Student: An aspartate sits on a helix at this site, with an antibody tyrosine lying against it. The target is an OmpA-like domain-containing protein from Mycobacterium heckeshornense, and the binder is an Fv.

Target: MPLPTTHVFHHPFQPHPRGHRTLKQGGLIHREHPTHITVNGYSDNTGDDAVNVSLSDNRANSVADFLIAKGVTGDRITAKGMGAANPVAGNDTPEGRARNRRVEIVVS

Starting design: VH: DVQLQESGPGLVKPSQSLSLTCSVTGYSIKSYGRQNWIRQFPGNKLEWMGYINYNGITFYNPSLKNRVSITRDTSKNQFFLKLNSVTAEDTARYYCTRDRPSGYYWGQGTLVTVSA VL: DIVMTQSQKFMSTSVGDRVSITCKASQNVGSFLAWYQQKPGQSPKLLIYSASFRQTGVPDRFTGSGSGTDFTLTINNMKSEDLADYFCQQNSNGTITFGAGTKLELK

Predicted starting complex, target first:
Amino acid sequence: MPLPTTHVFHHPFQPHPRGHRTLKQGGLIHREHPTHITVNGYSDNTGDDAVNVSLSDNRANSVADFLIAKGVTGDRITAKGMGAANPVAGNDTPEGRARNRRVEIVVS
Amino acid sequence: DVQLQESGPGLVKPSQSLSLTCSVTGYSIKSYGRQNWIRQFPGNKLEWMGYINYNGITFYNPSLKNRVSITRDTSKNQFFLKLNSVTAEDTARYYCTRDRPSGYYWGQGTLVTVSA
Amino acid sequence: DIVMTQSQKFMSTSVGDRVSITCKASQNVGSFLAWYQQKPGQSPKLLIYSASFRQTGVPDRFTGSGSGTDFTLTINNMKSEDLADYFCQQNSNGTITFGAGTKLELK
Repeated sequence: MPLPTTHVFHHPFQPHPRGHRTLKQGGLIHREHPTHITVNGYSDNTGDDAVNVSLSDNRANSVADFLIAKGVTGDRITAKGMGAANPVAGNDTPEGRARNRRVEIVVS
Repeated sequence: DVQLQESGPGLVKPSQSLSLTCSVTGYSIKSYGRQNWIRQFPGNKLEWMGYINYNGITFYNPSLKNRVSITRDTSKNQFFLKLNSVTAEDTARYYCTRDRPSGYYWGQGTLVTVSA
Repeated sequence: DIVMTQSQKFMSTSVGDRVSITCKASQNVGSFLAWYQQKPGQSPKLLIYSASFRQTGVPDRFTGSGSGTDFTLTINNMKSEDLADYFCQQNSNGTITFGAGTKLELK
């Protein structure tokens, strides 16, 4: 069985040369092996839960939009806003909050 | 063949509630995406009212927060708008829509007039 | 509350022209910007998403550009079927707001 592969992008994700290169190098843009792509958006822990889910859902959707613009079929993608779940850094510093404001792409 | 179709009364009296149904074919409202209500006033101004997403989580336009409610019935593949305490300023064409990643789809819209 | 401003309510143009429609956000919206076309009697139709990506089926004469606060929709080689209302829309902060629209008309 193929193992899941995870790619991480930090907010703000935009069609920036670095972000585009990472997705292209990961094979997601080339569509050669149609697999399921899960796009999980995350926020920091500031704000209430409903707002955080909405913001993180927008982050996930912006990455999904980019993938679709580059030829990934939309039915291969599930995008989810995870809110403030699964922090990767402390939320008590601006730097930690910036690391938590991210998108993870899981290929399975 | 994705289709969203709005239905409900075209005339509502002031102070009453406006209730609309969006009937969906071609995808499941439990699938990834967001189901929105957007209205267009005379003079073409567009206003997003809120959404209910694939998990049933709602988010509303803050300017309508205490008046708007969006719900769904996944067994009928329908979602609903309720707008309380309407005035003539709520007269508009009401659209149900779906966005990303399955595409961007709009219903035909239904005109609702608020008049005595 | 993010206000989207389309300073030109009407624009007169001719077939074959290059037309540029602008949209300004009251605060930085990054690339979370879409453009919609609406013809009389029809629902709005998405043209451009994420500031610069064309929706499937949209002709390549439509291009979107900009980021942050200043955005432009450009129509190269304008055609009569492009006469419509055009709206920008942001969704950078979880809420969605639209510009007031720009109507293209023939000279």

How should I read the variants?

Tutor: Every structure and binding effect here is computed, and nothing is measured. Each variant is compared with the baseline, the best design so far. Numbering runs sequentially along each chain, and residues without a heavy-chain or light-chain label are the target's.

Student: What does heavy-chain Y54->M/I57->L do? The tyrosine rests on K80, the isoleucine on V53.

Tutor: It ranks lower. No reliable pose emerges, so contacts cannot explain why.

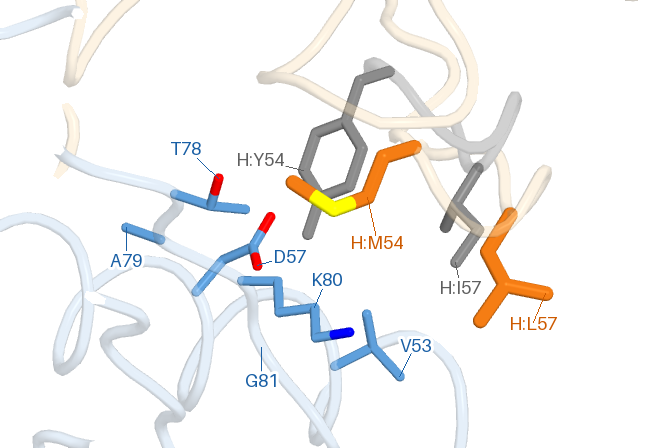
Heavy-chain Y54->M/I57->L near V53 and K80, with old side chains gray, new ones orange and target residues blue. Dashes in these pictures mark polar contacts in a single prediction; only those that persist from model to model count as bonds in the text.

Student: And light-chain Y49->D/G94->V? The tyrosine lies against D65, and the glycine grazes S54, L55 and N58.

Tutor: Computed binding goes down, with no dependable pose. An acid may repel D65, or valine may crowd the helix.

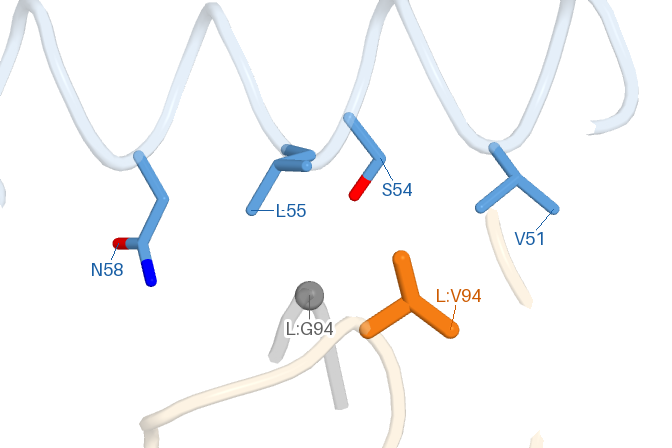
Light-chain G94->V near S54, L55 and N58.

Student: What about light-chain F32->Y/Y49->R? The phenylalanine touches H11 and S62, the tyrosine D65.

Tutor: This scores above the start and becomes the baseline. The new tyrosine meets N58, R59 and S62, and arginine forms a salt bridge with D65. Charge pairing plausibly helps, though either swap could contribute.

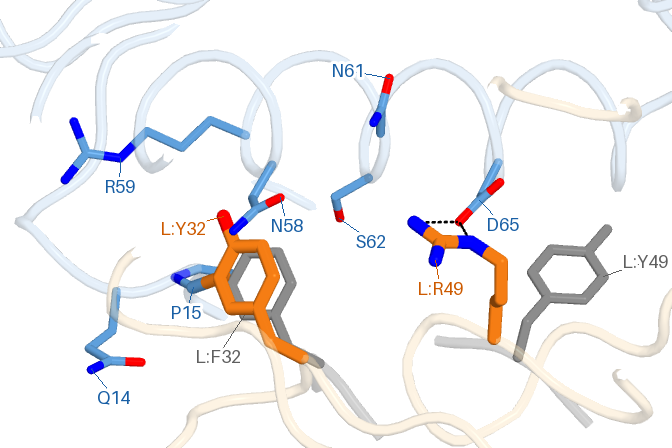
Light-chain F32->Y/Y49->R near N58, R59, S62 and D65.

Student: Heavy-chain F59->W/light-chain R49->G replaces a ring covering A50, V51 and S54, plus that arginine. What happens?

Tutor: The modelled interface deteriorates. Tryptophan keeps A50 and V51 but misses S54, and glycine hardly reaches D65. Losing the salt bridge is a likely cost.

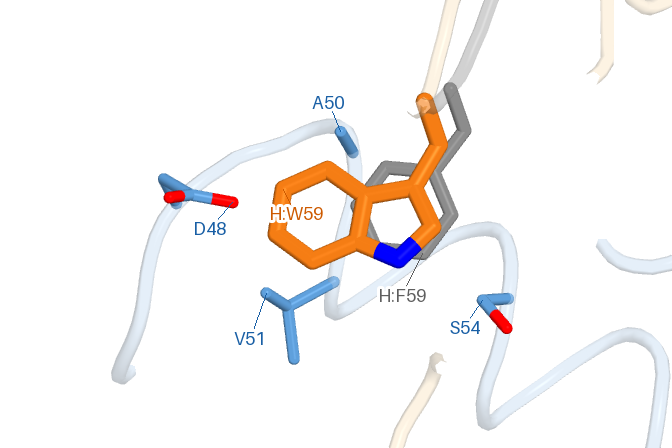
Heavy-chain F59->W near A50, V51 and S54.

Student: And heavy-chain Y32->L/light-chain G30->S? The tyrosine spans T78 to K80 and hydrogen-bonds to the A79 backbone, while the glycine brushes Q14.

Tutor: It ranks far lower, without a trustworthy pose. Leucine cannot make that hydrogen bond, which may matter.

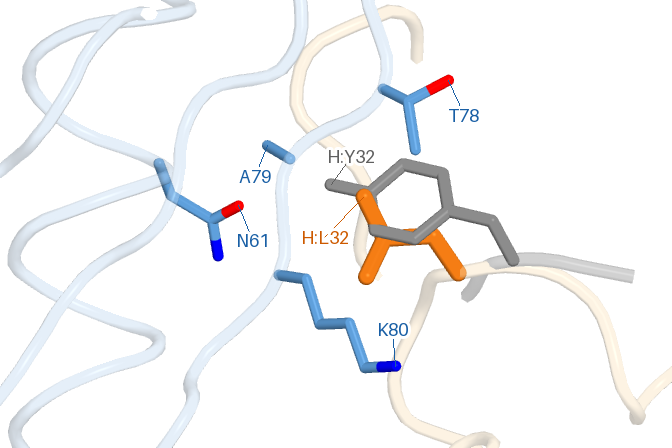
Heavy-chain Y32->L near T78, A79 and K80.

Student: What about light-chain V29->L/R49->Q? The valine has no stable contact, and the arginine pairs with D65.

Tutor: It is less likely to bind, by the model. Leucine also finds no steady partner, and glutamine touches D65 without a salt bridge, suggesting that the charge counts.

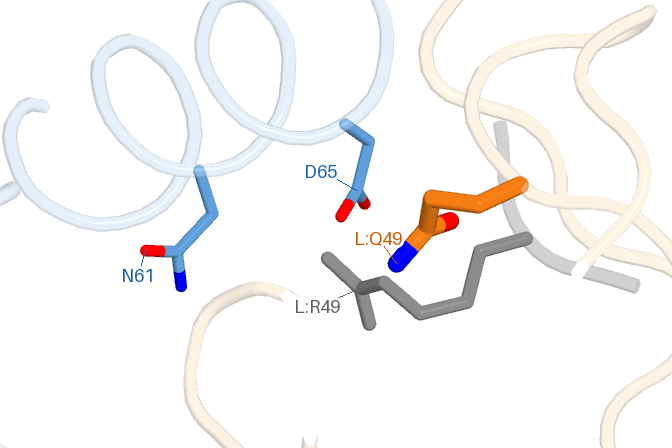
Light-chain R49->Q near N61 and D65.

Student: And heavy-chain P101->G/light-chain Y32->S? The proline sits on N61, A64 and A79, the tyrosine on N58, R59 and S62.

Tutor: Computed binding goes down sharply, and the pose is uncertain. Removing both rings probably costs packing, and glycine may loosen the loop.

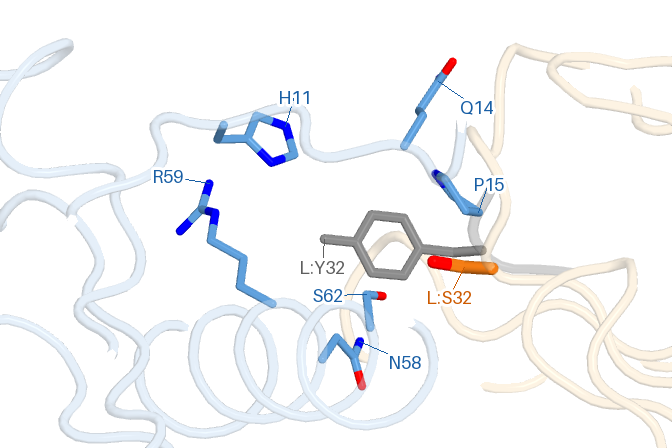
Light-chain Y32->S near N58, R59 and S62.

Student: How does light-chain F53->L/Q55->Y fare? The phenylalanine contacts D65, F66 and A69, while the glutamine has no steady partner.

Tutor: It ranks higher, and both swaps carry forward. Leucine keeps those neighbours, tyrosine makes no lasting contact, and heavy-chain R34 gains packing against D57. Leucine may fit better, but the contacts leave the cause unclear.

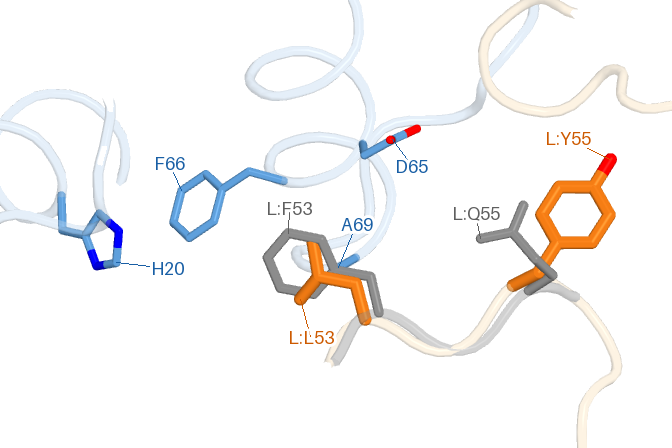
Light-chain F53->L/Q55->Y with D65, F66 and A69.

Student: And heavy-chain S102->V/light-chain L53->W? The serine skims I68 and G74, and the leucine covers that same patch.

Tutor: It scores far below the baseline. Valine settles on I68 and G74, tryptophan trades D65 for P15, and heavy-chain R34 loses its D57 packing and N58 hydrogen bond. The added bulk may shift the binder.

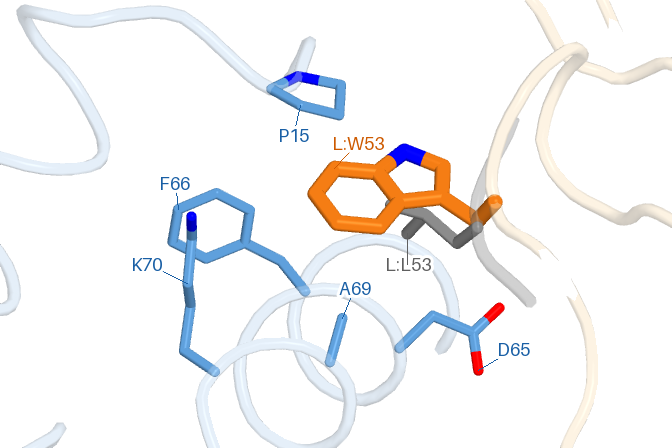
Light-chain L53->W near P15, F66 and A69.

Student: What of heavy-chain R34->T/Y104->K? The arginine salt-bridges to D57 and hydrogen-bonds to N58, while the tyrosine grazes D65.

Tutor: The model finds it much less likely to bind and gives no reliable pose. Threonine is uncharged and probably too short to replace arginine.

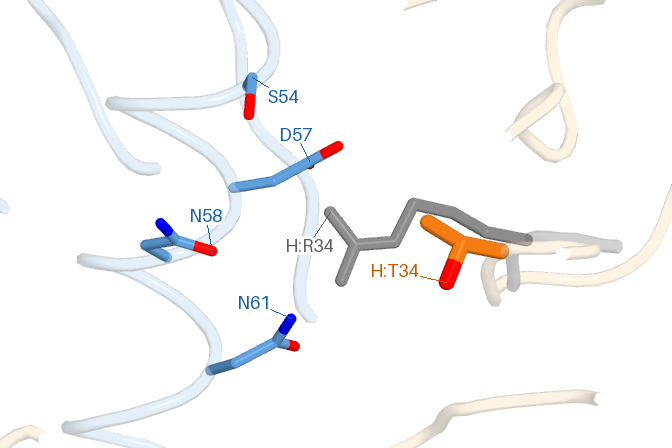
Heavy-chain R34->T near D57 and N58.

Student: And heavy-chain R100->W/S102->L? The arginine lightly touches G74 and I77, the serine I68 and G74.

Tutor: It ranks lower. Tryptophan only brushes N61, I77 and A79, leucine rests on G74, and some packing against D57 and D65 disappears elsewhere. Larger side chains may fit this loop poorly.

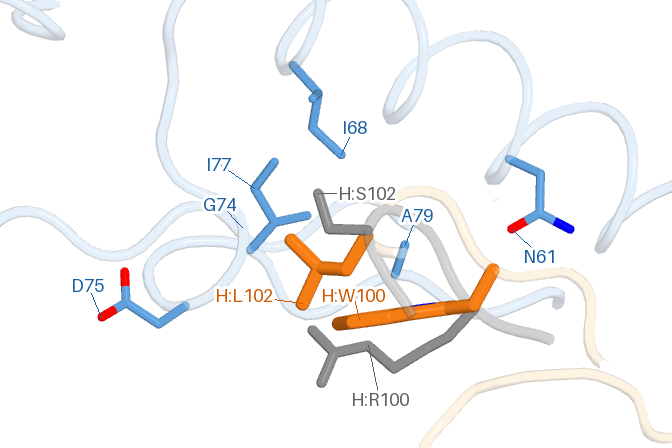
Heavy-chain R100->W/S102->L near I68, G74 and I77.

Student: What about light-chain G30->M/S31->N? The glycine now has no steady contact, and the serine just reaches Q14.

Tutor: The modelled interface improves, making this the baseline. Methionine lies against H11 and P12, and asparagine skims F13 to P15 and S62. Extra contact with this loop may help, through either swap.

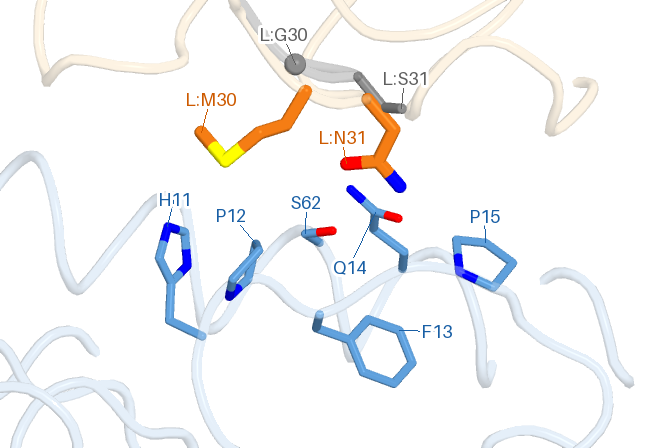
Light-chain G30->M/S31->N near H11, P12 and Q14.

Student: And heavy-chain Y51->T/Y104->R? The first tyrosine leans on S54, and the second now hydrogen-bonds to D65.

Tutor: Computed binding goes down steeply, leaving no credible pose. Either ring could matter, and placing another positive charge near D65 does not compensate.

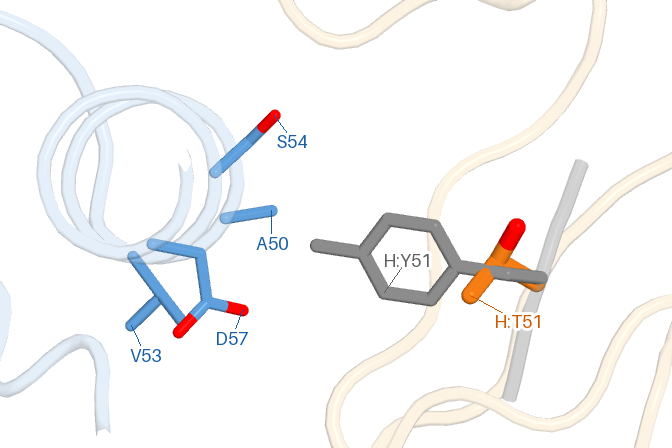
Heavy-chain Y51->T near V53, S54 and D57.

Student: How about heavy-chain F59->L/light-chain M30->G? The phenylalanine covers A50, V51 and S54, the methionine H11 and P12.

Tutor: It scores above the baseline and replaces it. Leucine keeps A50 and V51, while the restored glycine has no stable contact, so methionine's contacts are dispensable here. Leucine may suit this small hydrophobic patch, though the contacts do not explain the gain.

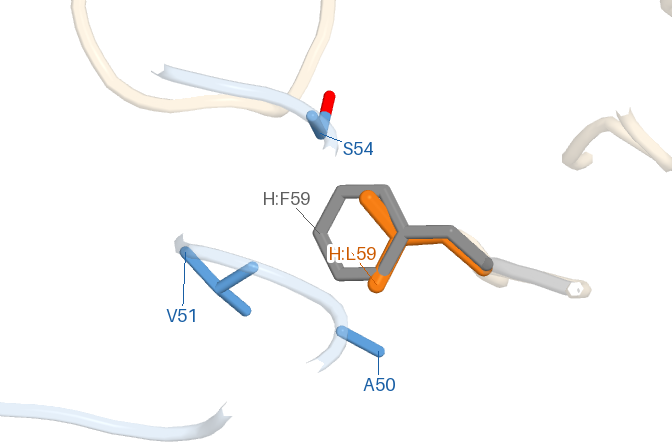
Heavy-chain F59->L near A50, V51 and S54.

Student: And light-chain Y32->H/G94->R? The tyrosine touches H11, N58 and R59, and the glycine makes a backbone hydrogen bond with S54.

Tutor: It ranks far lower, with an unresolved pose. Arginine may lack room beside the helix, and histidine may pack less well.

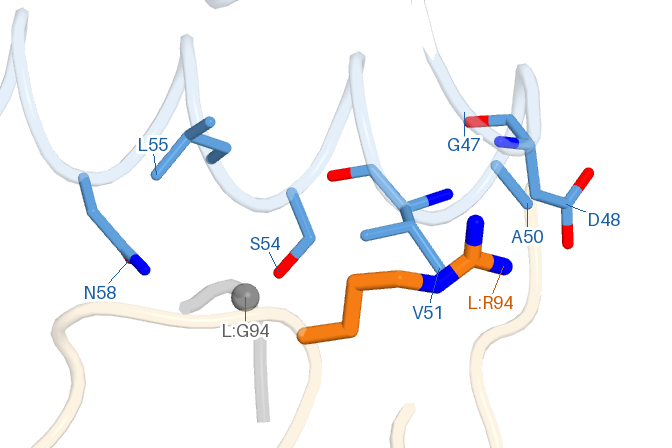
Light-chain G94->R near S54, L55 and N58, with the variant laid onto the earlier design's pose.

Student: What does heavy-chain S102->P/Y104->D do? The serine grazes I68 and G74, and the tyrosine hydrogen-bonds to D65.

Tutor: The modelled interface deteriorates greatly. Proline meets G74 and D75, while aspartate finds no steady partner. Despite new salt bridges to D57, heavy-chain R100 loses its bond to the I77 backbone and heavy-chain P101 leaves N61 and A64. A reshaped loop or repulsion from D65 could be responsible.

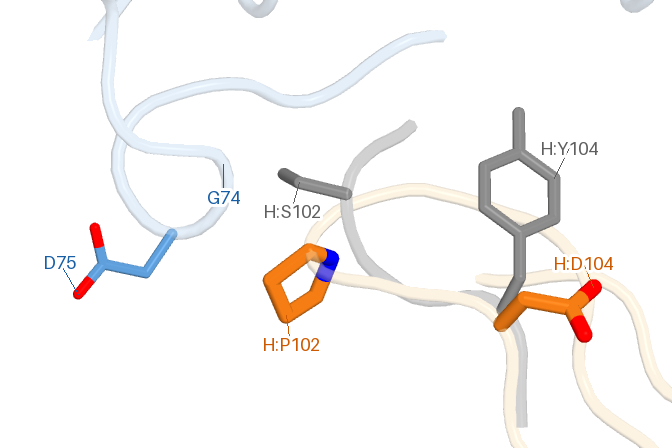
Heavy-chain S102->P/Y104->D near G74 and D75, with the old binder laid onto the new pose.

Student: And heavy-chain L59->I/light-chain G94->L? The leucine rests on A50 and V51, and the glycine bonds to S54.

Tutor: It scores far below the baseline. Isoleucine touches A50 and S54, and the new leucine reaches V51, but the backbone bond is gone. A side chain there may push the loop off the helix.

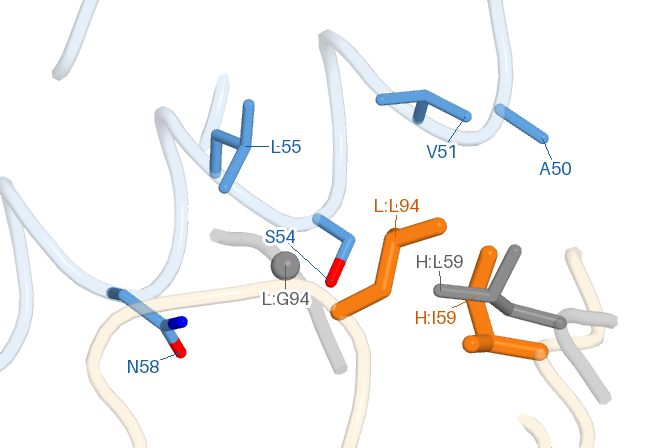
Heavy-chain L59->I/light-chain G94->L near A50, V51 and S54.

Student: Which design is best overall?

Tutor: The one carrying heavy-chain F59->L and light-chain S31->N/F32->Y/Y49->R/F53->L/Q55->Y. It ranks far higher than the start, with a confidently predicted interface.

Final design: VH: DVQLQESGPGLVKPSQSLSLTCSVTGYSIKSYGRQNWIRQFPGNKLEWMGYINYNGITLYNPSLKNRVSITRDTSKNQFFLKLNSVTAEDTARYYCTRDRPSGYYWGQGTLVTVSA VL: DIVMTQSQKFMSTSVGDRVSITCKASQNVGNYLAWYQQKPGQSPKLLIRSASLRYTGVPDRFTGSGSGTDFTLTINNMKSEDLADYFCQQNSNGTITFGAGTKLELK

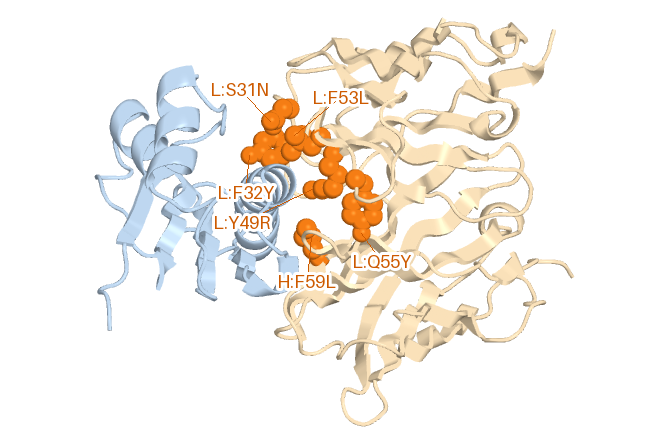
The final complex, with the target pale blue, the binder pale orange and side chains that differ from the start as orange spheres.

Student: What does this target want from a binder?

Tutor: The predictions favor polar partners along the helix. D65 takes a positive charge from light-chain R49 and a hydrogen bond from heavy-chain Y104, while N58 bonds to heavy-chain R34 and light-chain N91.

Around them, the favored design places leucines on the hydrophobic patches: heavy-chain L59 on A50 and V51, and light-chain L53 on F66. Rings supply further packing, with light-chain Y32 by R59, heavy-chain Y32 on the strand, heavy-chain Y51 on S54 and heavy-chain P101 on A64.

The predictions disfavor acids near D65, trimming those rings, tryptophan at either leucine position, enlarging heavy-chain S102 and replacing light-chain G94. Because the swaps come in pairs, each single-position preference remains an inference.